The starting design was a 78-residue minibinder of four helices, set against the Tle cognate immunity protein 4 C-terminal domain-containing protein from Massilia. Every structure and binding outcome here was predicted, and none was measured.

Target sequence: MIPQADVIKAFNDPKARMDFADPSGMCSFSLSNGGSMTATVQKRPKASEAKAIYDSYKATTFAALKRNSSTPAIGQEAYFGMSAKDANPGEAGFISLQGDSLFVISYRANGKIDDNVAESVLTLGRIGSGKKDNAAQSYGECEWFTPAEVTTLLGKGKPTVQRLAANHCIASANPGGSALVGMTSKHGTKESLGNIMASSTKICTVVQLPQLGANAHASFACKAPANTAMSINFVKNGTHVMMIYTPPNRAAVESDIKALEVVTKRAFDRF

Starting binder sequence: MSFDEIFDSIDKNDLFRAVFPQLLAHILKNPDEDSVDELEKELRDFAGDDPELQEEVDYVVRLLRALARKLRERRARQ

Folding the sequences together gives this model.
Amino acid sequence: MIPQADVIKAFNDPKARMDFADPSGMCSFSLSNGGSMTATVQKRPKASEAKAIYDSYKATTFAALKRNSSTPAIGQEAYFGMSAKDANPGEAGFISLQGDSLFVISYRANGKIDDNVAESVLTLGRIGSGKKDNAAQSYGECEWFTPAEVTTLLGKGKPTVQRLAANHCIASANPGGSALVGMTSKHGTKESLGNIMASSTKICTVVQLPQLGANAHASFACKAPANTAMSINFVKNGTHVMMIYTPPNRAAVESDIKALEVVTKRAFDRF
Amino acid sequence: MSFDEIFDSIDKNDLFRAVFPQLLAHILKNPDEDSVDELEKELRDFAGDDPELQEEVDYVVRLLRALARKLRERRARQ
């Protein structure tokens, strides 16, 4: 069961309204954009029956919902997908399985689907499956850099450091100031990093940093829409790490490499 | 969509991964829909007539839009 308040928040739609709620666990909602949504909880006598129904939904009802699909880590198994871009009406769906229970969301657009609906449906999928949205929860402290370590780079203020996800940290100065983002990706290799460096060289100024391993490099002054950042990329222990620095009120330049590299070397030692 | 899903998704094309830091910096500064629309136009111009790159642009723009939304929501809570 999803409260009307959660639907209002997830769609940012203060006029979203529950049309009916059924004691068997189905709710129906109307959105101000003309879209509609149903949410259904099904409890079966056995876990094996719930699994069979889950598999049937994926194979039939969700068969055409393959665009932007994912398998969220919710319950034992979950699926999200959208209809083709030009489908009219557009559709999106979420289903999760936990023990003897299923949770299903069906969304139908008024016309073609707005891709922003994906985050709304996934948020409600987590709520309906008994999971809270992790965007508001702490992931612990950032393990890659501390406020003290980034103070020289970001300025003498009190930079804040937040871990936004398992693989993302951000440090920022006061409003309008500089920022640093640390991001990781799995399956990094020196070869994959070399491919990225080669691509960067076509459109950015690239400086190799061999002290951070093979193909580690700084990239800046890019032929890109927003040309203010510098990044340093390295691979260590199968992890690709990207450190992204945005100076205050200016584009990053070659002389920024030294300061960013100091912070990056401290992070490198922790991977 | 989480930041983990965003980061993993940008591995599909080396050129888009190379420019991702600039795209992220732009969104961090101005996380409004107009900023994303500007980036979309420039990315589609970059992709030109290549249908595979145009599909990658669809994907990248969706990620940037989701990121911008999360940033606006987070700043509104502070």
């Amino acid at each position: 069961m999803i409260p009307q308040a959660d639907v209002i928040k997830a769609f940012n739609d203060p006029k979203a309204r529950m049309d009916f709620a059924d004691p068997s666990g189905m709710c129906s909602f109307s959105l101000s954009n003309g879209g509609s949504m149903t949410a259904t909880v099904q409890k079966r006598p056995k876990a094996s029956e719930a699994k069979a129904i889950y598999d049937s939904y994926k194979a039939t009802t969700f068969a055409a919902l393959k665009r932007n699909s994912s398998t969220p880590a919710i319950g034992q198994e979950a699926y999200f997908g959208m209809s083709a871009k030009d489908a009219n009406p557009g559709e999106a769906g979420f289903i999760s399985l936990q023990g003897d229970s299923l949770f299903v969301i069906s969304y139908r657009a008024n016309g073609k689907i707005d891709d922003n609906v994906a985050e709304s449906v996934l948020t409600l999928g987590r709520i309906g499956s008994g999971k809270k949205d992790n965007a508001a929860q702490s992931y612990g402290e950032c393990e890659w850099f501390t406020p003290a370590e980034v103070t020289t780079l970001l300025g003498k203020g009190k930079p804040t450091v937040q871990r936004l996800a398992a693989n993302h940290c951000i440090a920022s100065a006061n409003p309008g100031g500089s920022a640093l983002v640390g991001m990781t990706s799995k399956h990094g290799t020196k070869e994959s990093l070399g491919n990225i460096m080669a691509s960067s060289t076509k459109i950015c100024t690239v400086v190799q940093l061999p002290q951070l391993g093979a193909n580690a490099h700084a990239s800046f002054a890019c032929k890109a829409p927003a040309n203010t950042a510098m990044s340093i990329n390295f691979v260590k222990n199968g992890t690709h790490v990207m450190m992204i620095y945005t100076p205050p009120n200016r584009a990053a330049v070659e002389s920024d490499i030294k300061a960013l590299e100091v912070v990056t070397k401290r992070a490198f030692d922790r991977f | 969509m989480s930041f983990d899903e965003i980061f993993d998704s940008i591995d599909k094309n080396d050129l888009f991964r190379a420019v991702f830091p600039q795209l992220l910096a732009h969104i961090l500064k101005n996380p409004d829909e107009d900023s994303v629309d500007e980036l979309e136009k420039e990315l589609r111009d970059f992709a030109g007539d290549d249908p595979e790159l145009q599909e990658e642009v669809d994907y990248v723009v969706r990620l940037l839009r989701a990121l911008a939304r999360k940033l606006r929501e987070r700043r509104a809570r502070q």

The binder's first two helices lay across the target's strands, covering hydrophobic residues such as V181, M183 and I244. Helices 2 and 3 met the target loop from C222 to A229, while helix 4 made scattered contacts.

The first mutant changed S to N at position 2, which had no steady contact, and R to N at position 69, which hydrogen-bonded to the backbone of target A10. Predicted binding was about the same, and the start remained the running best. Binder N2 met target N134 and binder N69 bonded to target N116, perhaps an even trade of polar contacts.

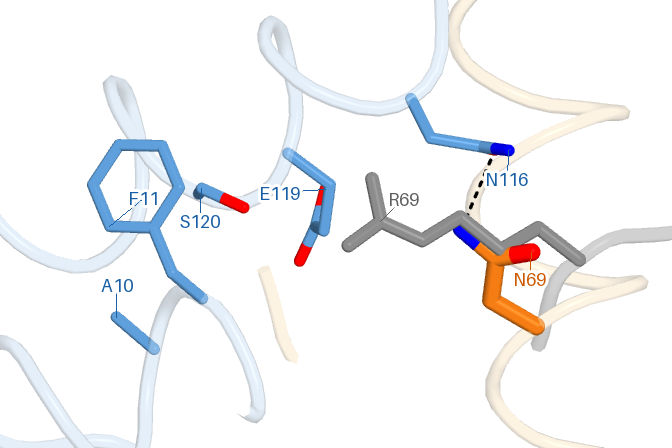
R to N at position 69 near target A10 and N116, with the old side chain gray, the new one orange and target residues blue. These views use one predicted model apiece and draw its polar contacts as dashes; the text counts only contacts that most of the models share.

Next came F to Y at position 7, which lay against target M183, T184 and S185, and R to L at position 74, which rested on target L164. The model found binding about as likely as before. The binder shifted, bringing its Y7 to target M242 and its L74 to target Q162, so new packing may simply have replaced old.

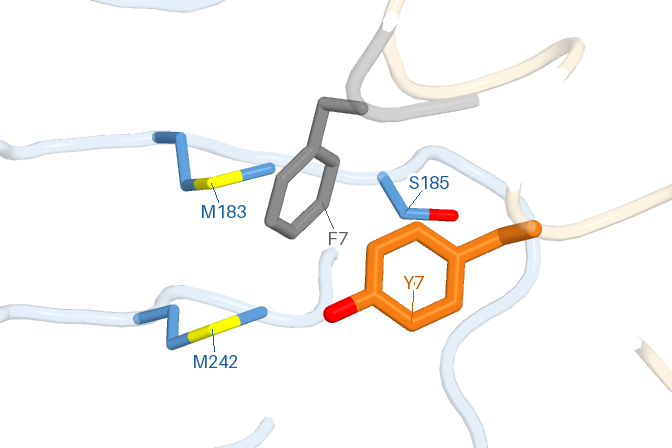
F to Y at position 7 beside target M183, S185 and M242, with the old binder laid onto the new pose.

R to Y at position 17 was paired with R to N at position 62; these arginines had touched target I196 and N68, respectively. The prediction hardly moved. In a shifted pose, the tyrosine kept target I196, reached M242 and hydrogen-bonded to H240, while position 62 lost its contact, possibly offsetting those gains.

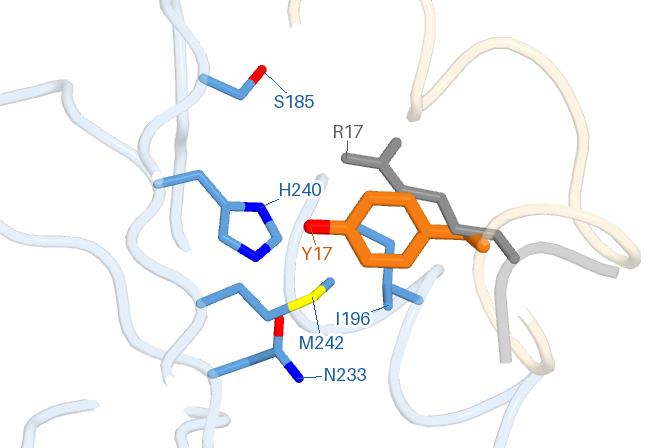
R to Y at position 17, with target I196, H240 and M242.

A single substitution, R to Q at position 17, again replaced the helix 2 arginine lying on target I196. It was predicted to strengthen binding and became the running best. The glutamine still touched I196, and binder V19 gained target P225. A smaller neutral side chain may fit better here; losing the charge seems insufficient, since tyrosine had removed it too.

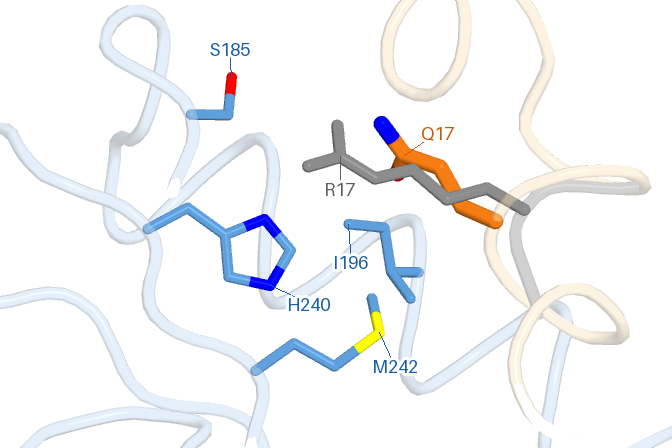
R to Q at position 17, with target S185, I196, H240 and M242.

On that background, D to E at position 11 lengthened a helix 1 side chain that had no stable partner. By the model, this mutant was less likely to bind. The glutamate bonded to target H168 and touched M183, but the pose moved and binder F7, A18 and V19 each lost a contact. Pushing a charge onto hydrophobic surface probably cost more than the hydrogen bond returned.

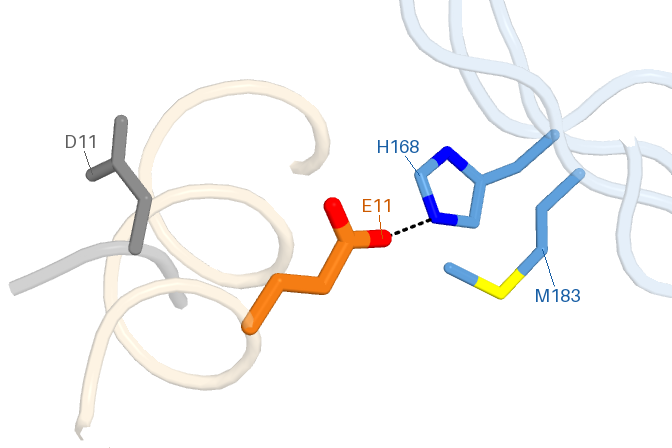
D to E at position 11 near target H168 and M183, with the old binder laid onto the new pose.

Within helix 2, A to P at position 18, which touched target S199 and S200, accompanied F to M at position 20, which sat on target M183. Expected binding was little changed. The pose shifted, the proline met target S199 and I203, and the methionine found no lasting contact. The proline's packing may have compensated.

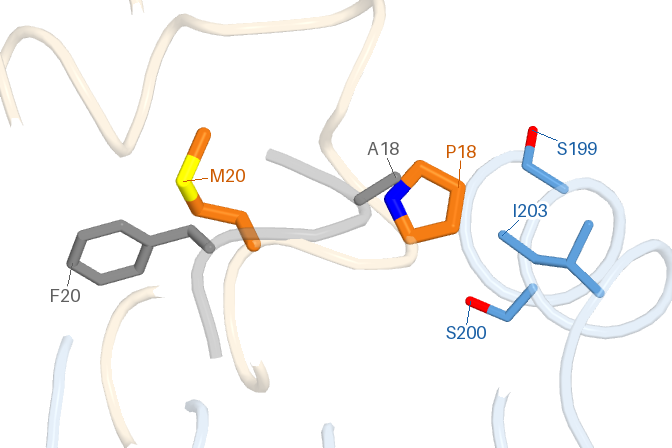
A to P at position 18 and F to M at position 20, with target S199, S200 and I203 and the old binder laid onto the new pose.

Another mutant combined A to N at position 25, which grazed target T228, A229 and T246, with R to M at position 74, which lay on target L164. The pair was predicted to weaken binding. The asparagine bonded to both threonines and the methionine kept L164, but the binder moved, and its V19 and E42 lost contacts with the target loop. Crowding at position 25 is plausible, though neither substitution was isolated.

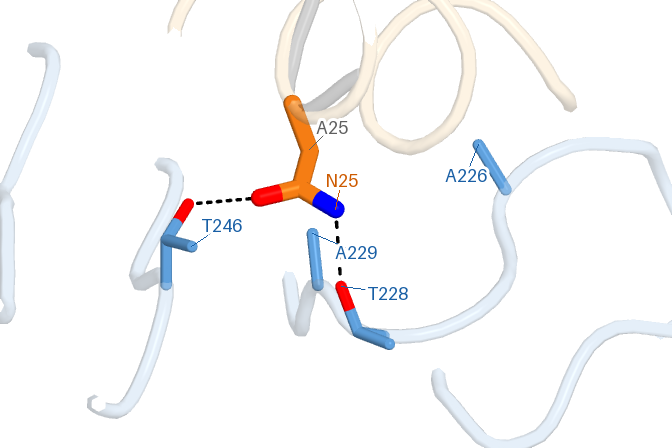
A to N at position 25 beside target T228, A229 and T246, with the old binder laid onto the new pose.

F to V at position 3 replaced a ring resting on target H168, and L to Q at position 28 replaced a leucine brushing target I170 and V181. Binding became less likely in the model. The valine touched target A165 and H168, the glutamine touched I170, and binder E42 lost its bond to target A226. A smaller hydrophobic group, or an amide on nonpolar surface, could be responsible.

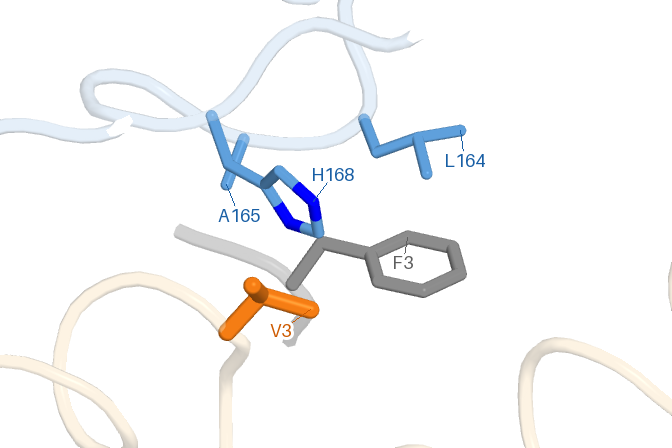
F to V at position 3 near target L164, A165 and H168, with the old binder laid onto the new pose.

In helix 3, E to G at position 42 came with F to Y at position 46. The glutamate had touched target P225 and bonded to the A226 backbone; the phenylalanine had only skimmed target A224. This mutant was predicted to strengthen binding greatly and became the running best. In the shifted pose, the tyrosine lay against target I203 and A224, while the glycine scarcely reached the loop. Removing the glutamate may have let the ring settle, but the credit cannot be divided.

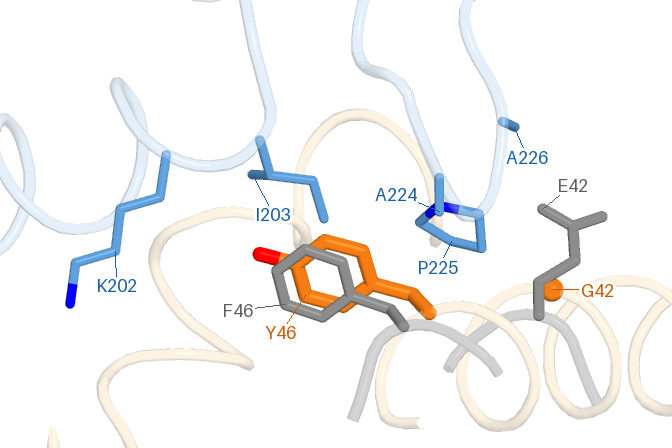
F to Y at position 46 and E to G at position 42, with target I203, A224, P225 and A226.

Then came D to M at position 11, which lightly touched target S185, and F to G at position 16, which had no steady contact. The result was far more likely to bind, by the model, and both substitutions were carried forward. As the pose adjusted, the methionine nestled against target I196 and M242, and binder Q17 bonded to target S199 and the N195 backbone. A flexible hydrophobic side chain probably suits this patch better than an acid, although the glycine, itself without contacts, may have helped.

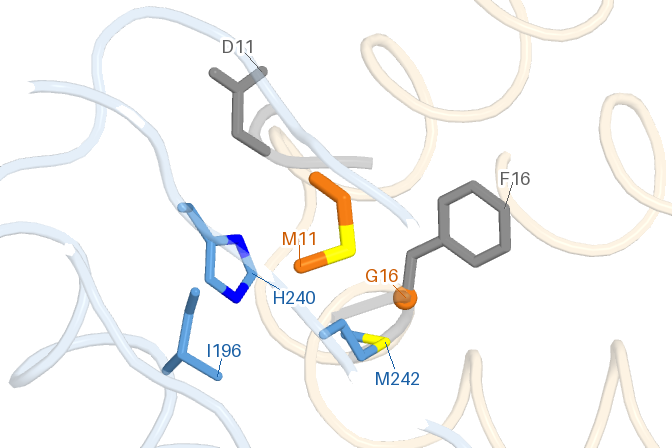
D to M at position 11 and F to G at position 16, with target I196, H240 and M242 and the old binder laid onto the new pose.

F to L at position 20, whose ring now spanned target M183, M242 and I244, was tried with R to Q at position 44, which had no regular partner. Predicted binding weakened. The leucine kept only M183, and the glutamine remained free. Lost packing is a tentative explanation, since methionine at position 20 had been tolerated in an earlier pose alongside another substitution.

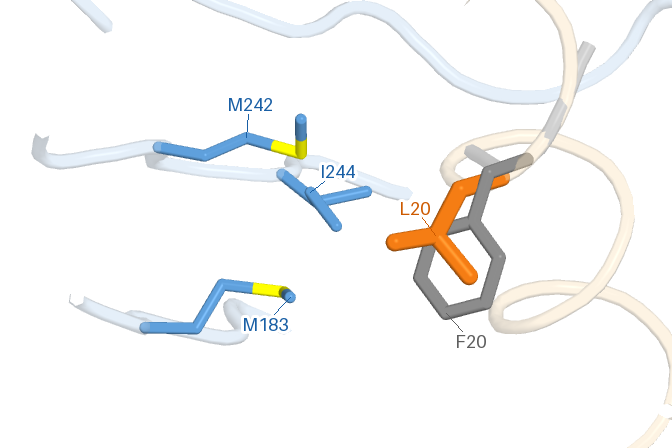
F to L at position 20, with target M183, M242 and I244.

H to E at position 26 altered a residue just within reach of target A226. The model saw little difference in binding. The glutamate leaned on A226 and bonded to target T228, perhaps gaining only enough to pay for shedding water.

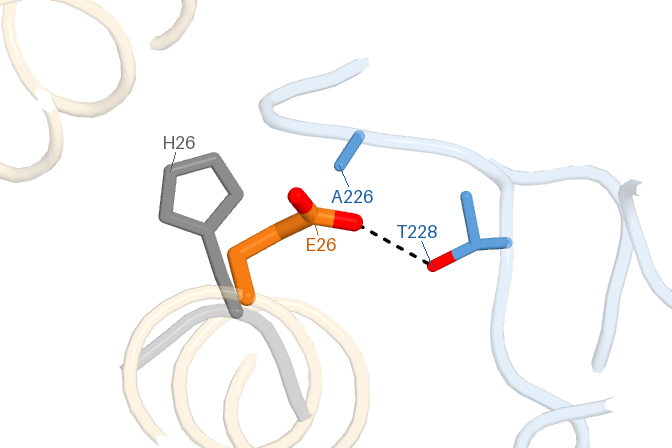
H to E at position 26, with target A226 and T228.

F to H at position 7 exchanged the ring covering target M183, T184 and S185. Modelled binding stayed level. The histidine contacted target H168 and M183, suggesting, with the earlier tyrosine, that this site accepts various aromatic rings.

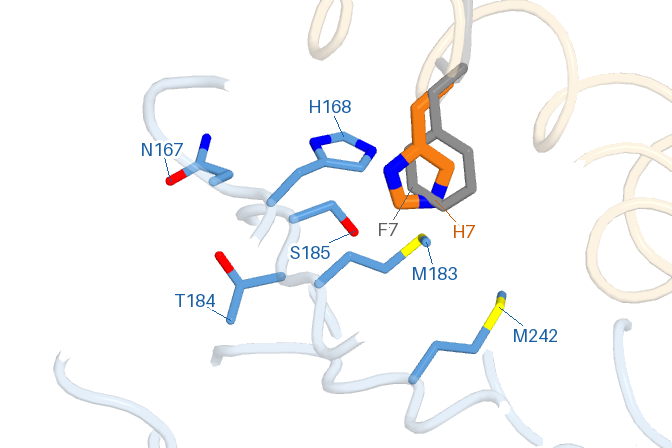
F to H at position 7, with target H168, M183, T184 and S185.

The next mutant carried M to L at position 1, which contacted target R126, and Q to S at position 22. That glutamine had fitted against target C222, A226 and A229 and bonded to the backbones of T228 and A229. Binding was predicted to weaken sharply. The leucine moved to target L122, the serine made only glancing contact, and binder Q17 lost its hydrogen bonds. Serine was probably too short to secure the loop, though position 1 may have contributed.

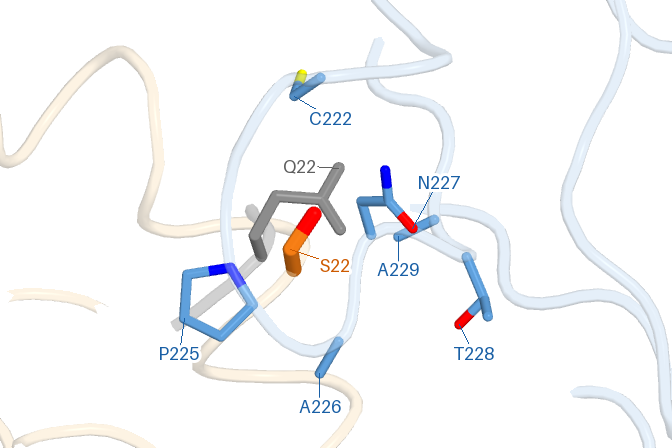
Q to S at position 22, with target C222, A226, T228 and A229.

On helix 4, D to L at position 58, which lacked a steady contact, joined R to K at position 69, which bonded to the target A10 backbone. The prediction was essentially unchanged. Neither new side chain held the target, so that bond appears dispensable.

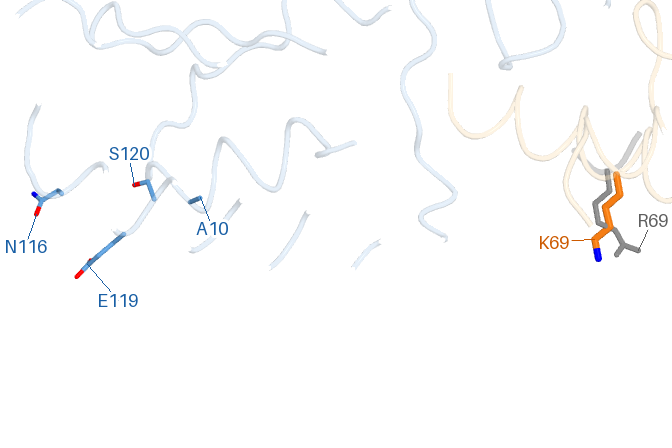
R to K at position 69, with target A10, N116 and E119.

D to E at position 4 extended an acid resting on target N167. This made no clear difference to predicted binding. The glutamate kept the same charge and partner, which likely explains why.

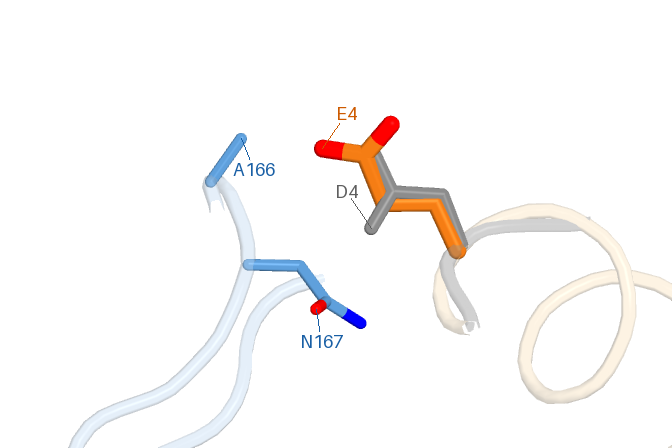
D to E at position 4 near target A166 and N167, with the old binder laid onto the new pose.

F to Y at position 20 added a hydroxyl to the ring on target M183, M242 and I244. The model rated binding about equally likely, and the running best stood. The tyrosine preserved that packing and bonded to target H168, a bond that apparently added little.

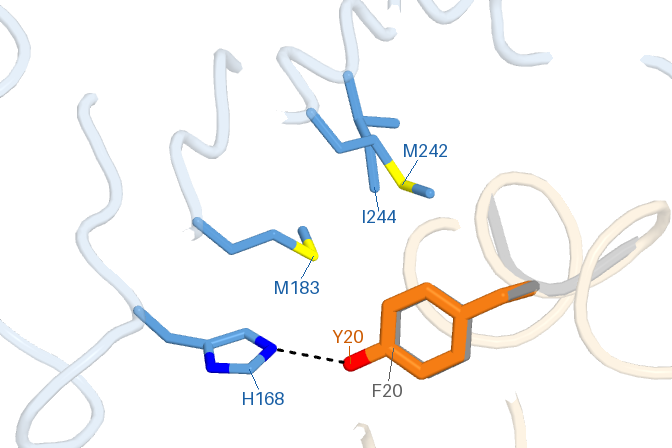
F to Y at position 20 among target H168, M183, M242 and I244, with the old binder laid onto the new pose.

The best design overall carried R to Q at position 17, E to G at position 42, F to Y at position 46, D to M at position 11 and F to G at position 16. Its interface was confidently modelled, and it was predicted to be far more likely to bind than the start.

Final binder sequence: MSFDEIFDSIMKNDLGQAVFPQLLAHILKNPDEDSVDELEKGLRDYAGDDPELQEEVDYVVRLLRALARKLRERRARQ

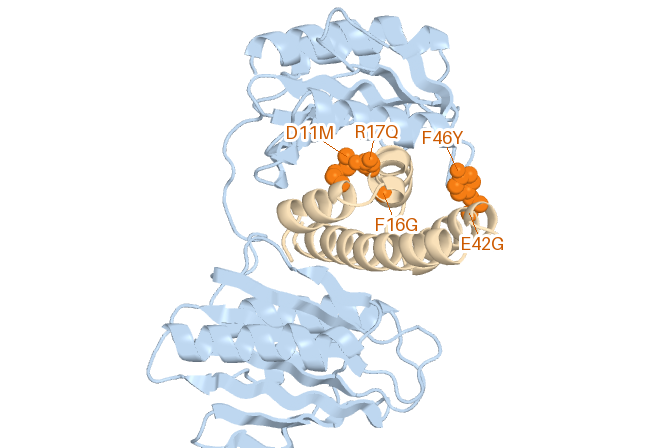
The whole final complex, with the target pale blue, the binder pale orange and side chains that differ from the start as orange spheres.

The predictions favor a binder that covers the target's hydrophobic strands while holding its C222 to A229 loop. Over the strands, that means aromatic rings at binder positions 7 and 20, supported by binder P21 and L24, and methionine at position 11, tested only alongside glycine at 16. Position 17 suits glutamine, beside target I196 and S199. At the loop, the model favors glutamine at binder position 22, long enough to reach the target backbone, and tyrosine at 46 paired with glycine at 42. It disfavors glutamate at position 11 and, on the less certain evidence of paired substitutions, serine at 22, leucine at 20, valine at 3 and amides at 25 or 28. Extra hydrogen bonds alone were no reliable route to stronger predicted binding, especially when existing packing was disturbed.